A binder for this site on FliJ, a flagellar export protein from an unclassified alphaproteobacterium, has to satisfy two kinds of chemistry at once. The helical surface offers leucines, a phenylalanine and an isoleucine to be covered, but they lie among charged side chains, many of them arginines, that need water or a partner. All structures and effects on binding described here were computed, and none was tested experimentally.

The target sequence: MSMSQSRLRQHRWELDERRRFLAGLEALAARLRRDAQRLHWEIEEETGAGRSEQKTGVVYPIFVEPLLERRKKLERSIADIEAQIIEARETVATAEQELTLHEAAWANRGKGNAAAARRLRR

The starting binder, a 93-residue miniprotein: DLEEARERAEAVIDSDADPEFKLGGYVELIRVARLEGDPEATEEIKKEAVEFLERNPDAILDYLDEGGPVKDPAFVALAEFLSEAEEKRARRR

Predicted starting complex, target first:
Amino acid sequence: MSMSQSRLRQHRWELDERRRFLAGLEALAARLRRDAQRLHWEIEEETGAGRSEQKTGVVYPIFVEPLLERRKKLERSIADIEAQIIEARETVATAEQELTLHEAAWANRGKGNAAAARRLRR
Amino acid sequence: DLEEARERAEAVIDSDADPEFKLGGYVELIRVARLEGDPEATEEIKKEAVEFLERNPDAILDYLDEGGPVKDPAFVALAEFLSEAEEKRARRR
Repeated sequence: MSMSQSRLRQHRWELDERRRFLAGLEALAARLRRDAQRLHWEIEEETGAGRSEQKTGVVYPIFVEPLLERRKKLERSIADIEAQIIEARETVATAEQELTLHEAAWANRGKGNAAAARRLRR
Repeated sequence: DLEEARERAEAVIDSDADPEFKLGGYVELIRVARLEGDPEATEEIKKEAVEFLERNPDAILDYLDEGGPVKDPAFVALAEFLSEAEEKRARRR
């Protein structure tokens, strides 16, 4: 087994690792988006139930504040994860391109070695 | 050194700590098992963590809010495993 074949297997392993990492980030984002949707409806229910009984001068009832804070946390976490998904997708695409180049170089090595042996004056 | 990390993580999980810190313990156990090259232990810890998260659905958000690093491969691996477990349960319905 040559070093080039071992290196090709390592590139494939690294690509698979990066794809699994991306899948994990996407799963996390999907989970948090579902949480945000449920929280949205909880806030709508609490805000709708509170509006007819709100006292003058209070924009949001005090019992809604924890839900609004949780929404802020969710929005920040989702935004961070989505930014990292974009970055991870670029990393996967780069690794895919590098693997393609290495596979092509490996496939042509036998042909190049014979030609190179006859042209070693360069 | 890895044994010390594992013992500390287990101590947190077995304590009265809030769920987001216990989740950090599970993430640490997953990291240790991966570094030891033990895929069976890694899967068993992930299963335990999923059961914990089913009882503590807000732990992930609170963990991230307390500074849990999103890029941590052990944490992301748990998130992937959790998603697969949820899909399997949805298909049985």

The binder met the target mainly through helices 4 and 5 and the loop between them. Each mutant was compared with the template, meaning the best design up to that point.

The first mutant, A79M, was predicted to bind more strongly than the starting design. Both side chains packed against target L28 from helix 5, but the longer, flexible methionine probably covered that leucine more fully. Binder D62 also gained a salt bridge to target R70. This mutant became the template.

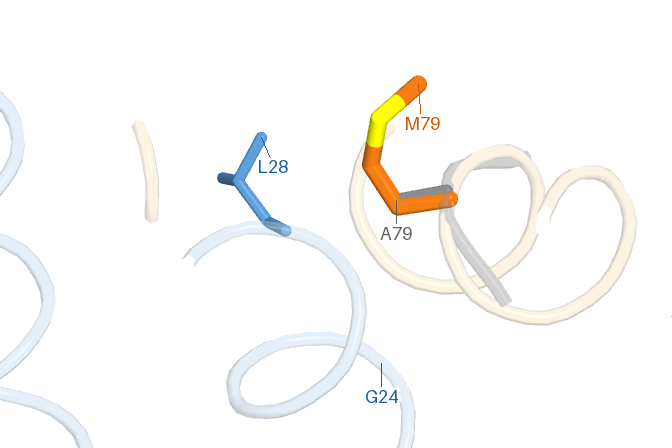
A79M beside target G24 and L28, with the old side chain gray, the new one orange and target residues blue. Only one of the repeated predictions is pictured each time, with dashes for its possible hydrogen bonds; the text counts only contacts that most of the models share.

For R34K+E86I, the predicted verdict was a large loss. Binder R34 on helix 2 had only grazed target E17 in the template, whereas E86 on helix 5 had formed salt bridges with target R31 and R34. Isoleucine cannot replace those, a plausible cause, but the mutant had no reliable modeled pose in which to examine either substitution.

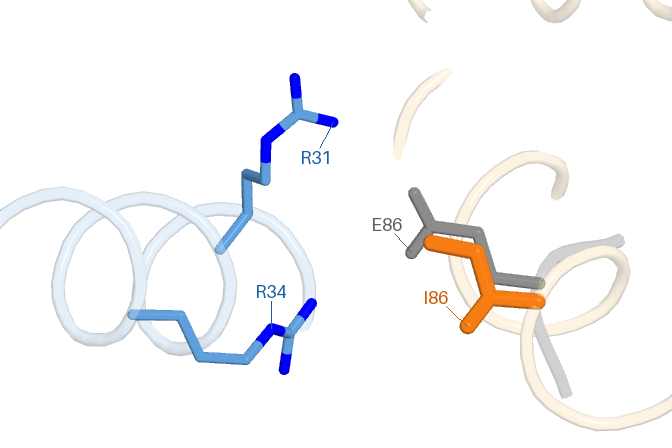
E86I with target R31 and R34.

Consider L61E+K71F, which greatly worsened predicted binding. On helix 4, L61 had packed against target R70, K73 and L74; glutamate instead paired with R70 and sat near the like charge of target D35. In the loop, phenylalanine traded lysine's salt bridge to target E87 for wider packing on L25, D80, I81 and Q84. Binder D58 lost its packing on R70, and D62 its salt bridge.

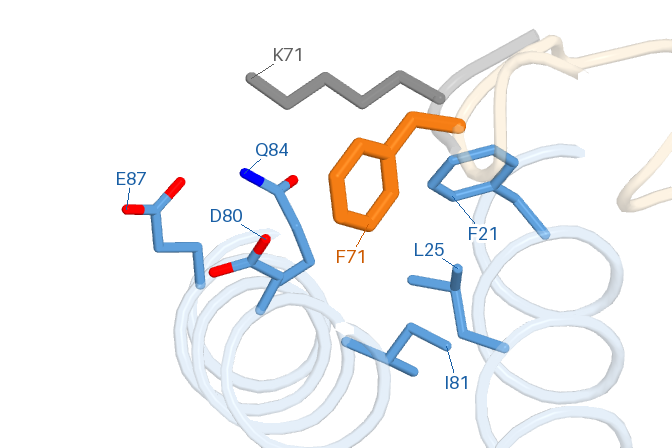
K71F among target F21, L25, D80, I81, Q84 and E87.

Against the template, the computed outcome of I60K+V76S was strongly negative, and no dependable pose emerged. I60 on helix 4 had rested on target R31, and V76 on helix 5 had covered F21, G24 and L25. A positive charge beside arginine and a hydroxyl on a hydrophobic patch could each have contributed.

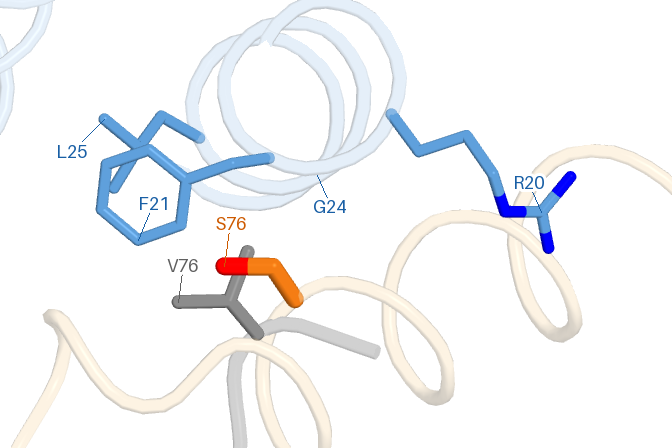
V76S with target R20, F21, G24 and L25.

In the model, D65E+P73A seemed unfavorable to binding. D65 on helix 4 had formed salt bridges with both target K73 and R76; the longer glutamate still packed on K73 but bridged only R76. Binder position 73 merely brushed target F21 with either residue. Poorer charge pairing may explain the result, though losing proline could also have affected helix 5.

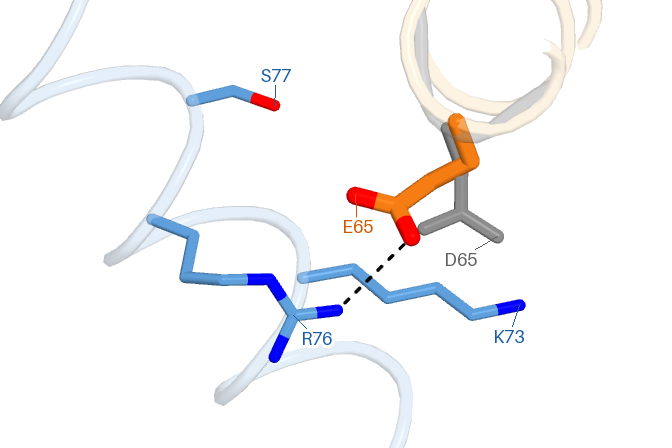
D65E near target K73, R76 and S77.

The mutant E66S+E80Y was predicted to bind more strongly than the template. Position 66 on helix 4 made no lasting target contact before or after. On helix 5, E80 had scarcely reached target R20, A23 and G24, whereas tyrosine packed on all three. Small alanine and glycine residues leave room for a ring, which offers a likely explanation, although neither substitution was tried alone. Both joined the template.

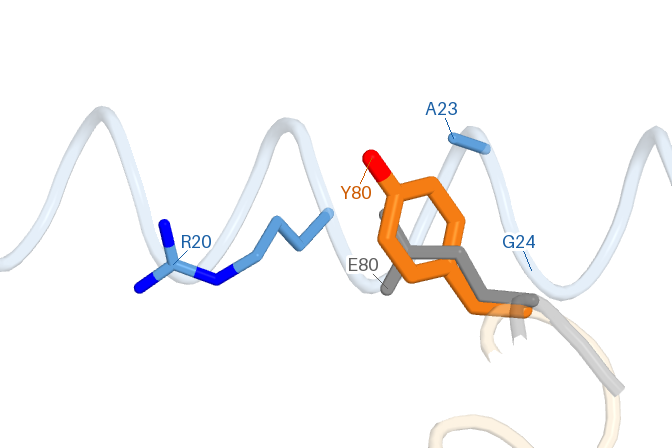
E80Y against target R20, A23 and G24.

The computed verdict on D62K was a large loss. In this template, D62 on helix 4 only lightly touched target R70, and lysine made no persistent contact. The size of the effect suggests an electrostatic cause, since an acid facing a basic stretch of the target had become another positive charge.

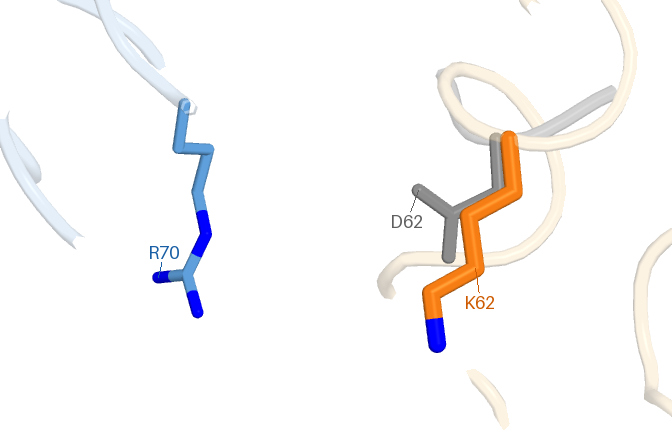
D62K near target R70.

Next came K46L, which left predicted binding about the same. Neither residue at this helix 3 position engaged the target, and the template stayed as it was.

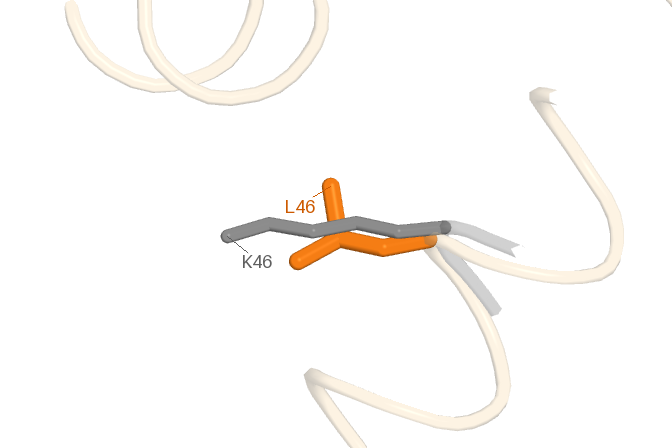
K46L, with no target residue close enough to draw.

The modeled outcome of I60Q+Y80W was strongly negative. Glutamine kept the packing on target R31, hydrogen-bonded to it and reached L28. Tryptophan, however, retained only A23 of tyrosine's three partners, and binder V76 lost target L25. The bulkier ring may have seated poorly, or glutamine may have been too polar. New contacts from binder D62 to target K73 and binder K71 to target F21 evidently did not compensate.

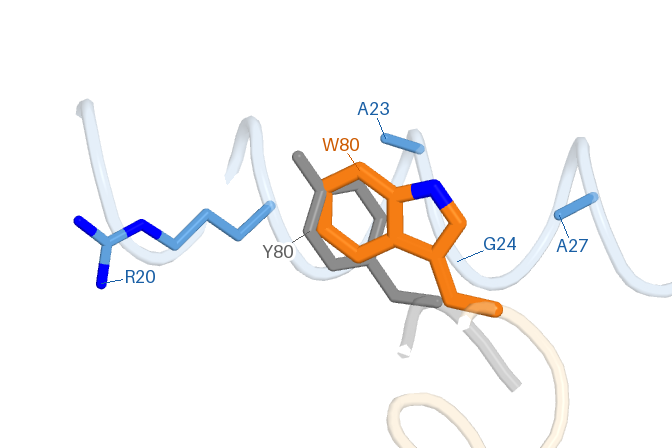
Y80W with target R20, A23, G24 and A27.

It seemed that P69N+V76P was inconsequential for predicted binding. Loop position 69 stayed out of steady contact, while proline, compact and nonpolar like valine, covered the same target F21, G24 and L25. Binder L64 gained packing on target L28 and L32, and D62 bridged to K73, without net benefit. The pair was not kept.

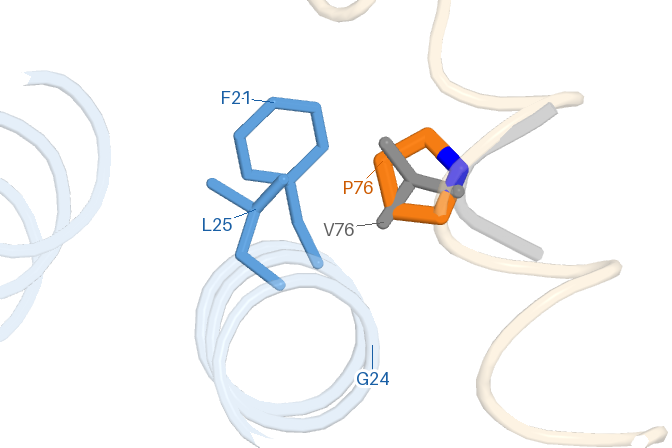
V76P against target F21, G24 and L25.

E84Q was predicted to bind about as strongly as the template. Neither side chain at this helix 5 position held a target contact, and the charge apparently mattered little. It too was left behind.

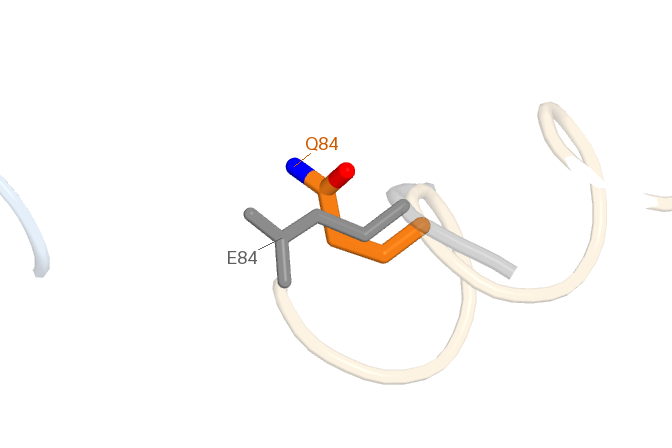
E84Q, with no target residue near enough to show.

For L61Y, the prediction was a large loss. Tyrosine kept leucine's packing partners, target R70, K73 and L74, and even added a hydrogen bond to the R70 backbone. The contacts alone do not explain this; perhaps the rigid ring fitted less well than a branched aliphatic chain.

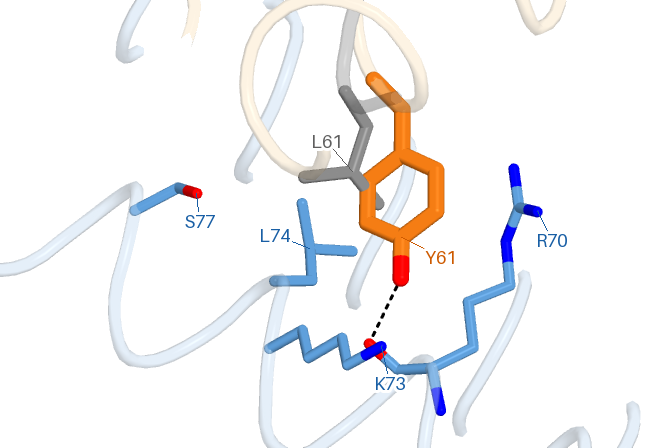
L61Y among target R70, K73, L74 and S77.

Consider D18E+V76P, which worsened modeled binding. Loop position 18 had no stable target contact either way, and proline again covered target F21, G24 and L25. Binder L64 picked up target L28 and S77, and D62 paired with K73. The earlier neutral proline mutant casts suspicion on D18E, but that one also carried P69N, and the contacts offer no explanation.

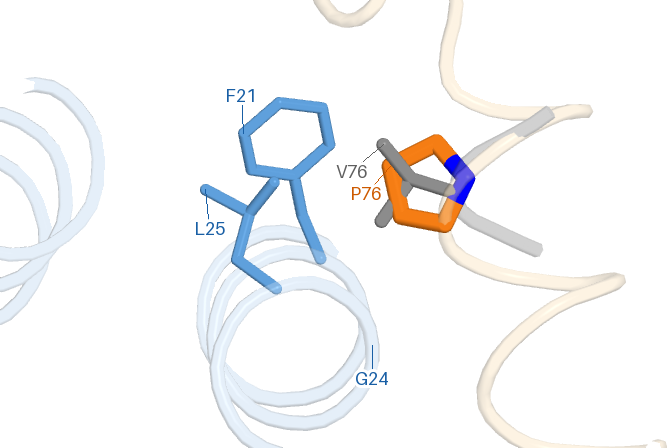
V76P with target F21, G24 and L25, in the mutant also carrying D18E.

The computed outcome of K71Q was essentially flat. Glutamine gave up the salt bridge to target E87 and only skimmed F21 and Q84, while neighboring binder V70 gained packing on Q84. That bridge therefore looked dispensable, though the template retained its lysine.

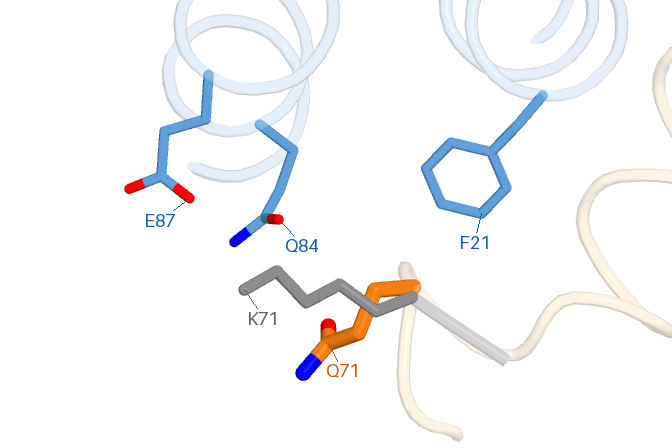
K71Q near target F21, Q84 and E87.

L61W appeared unfavorable to predicted binding, though less so than tyrosine had been. Tryptophan still packed on target R70, K73 and L74, but binder D65 lost its packing on K73, while L64 gained target L28. Since the larger ring cost less, shape or polarity probably mattered here as well as size.

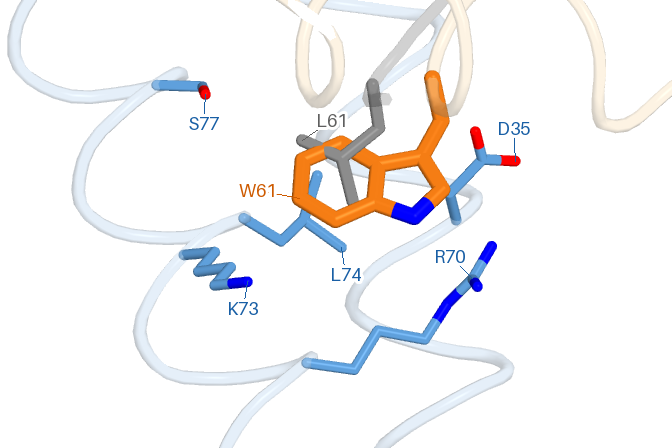
L61W among target D35, R70, K73, L74 and S77.

The reversion M79A was predicted to bind more weakly than the template. Alanine still touched target L28, but presumably buried less of it, consistent with methionine remaining useful alongside Y80.

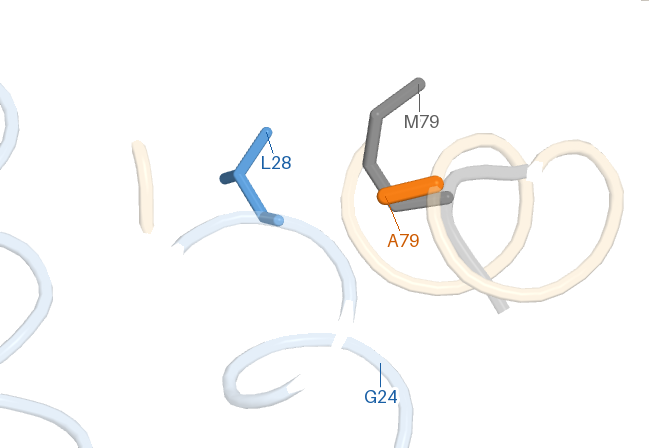
M79A beside target G24 and L28.

The best design was thus A79M+E66S+E80Y, with a confidently modeled interface and predicted binding far better than at the start.

Its sequence: DLEEARERAEAVIDSDADPEFKLGGYVELIRVARLEGDPEATEEIKKEAVEFLERNPDAILDYLDSGGPVKDPAFVALMYFLSEAEEKRARRR

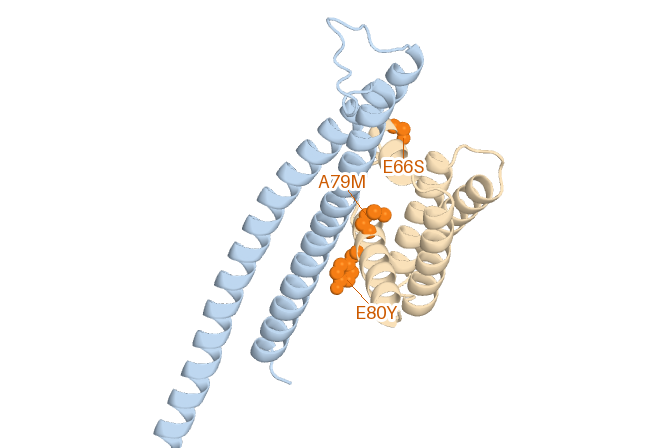
The final complex, with the target pale blue, the binder pale orange and side chains that differ from the start as orange spheres.

The predictions favored a binder whose helix 5 covered the target's nonpolar patch: a compact hydrophobic residue at 76 against F21, G24 and L25, and methionine at 79 beside F75 on L28. Tyrosine at 80 suited the surface of R20, A23 and G24, though that evidence came from paired substitutions. On helix 4, leucine at 61 was preferred to either aromatic tried, and the best design kept isoleucine at 60 against target R31.

Around this packing, the models favored acids facing the target's basic residues: binder D58 and D62 near R70, D65 between K73 and R76, and E86 at R31. Binder positions 46 and 84 tolerated change, as did 71 with glutamine. The substitutions to avoid were a positive charge at 62, aromatic rings at 61, a return to alanine at 79 and, less certainly, polar residues at 60, 61 or 76 or loss of the acid at 86. An added hydrogen bond or salt bridge did not by itself ensure better predicted binding.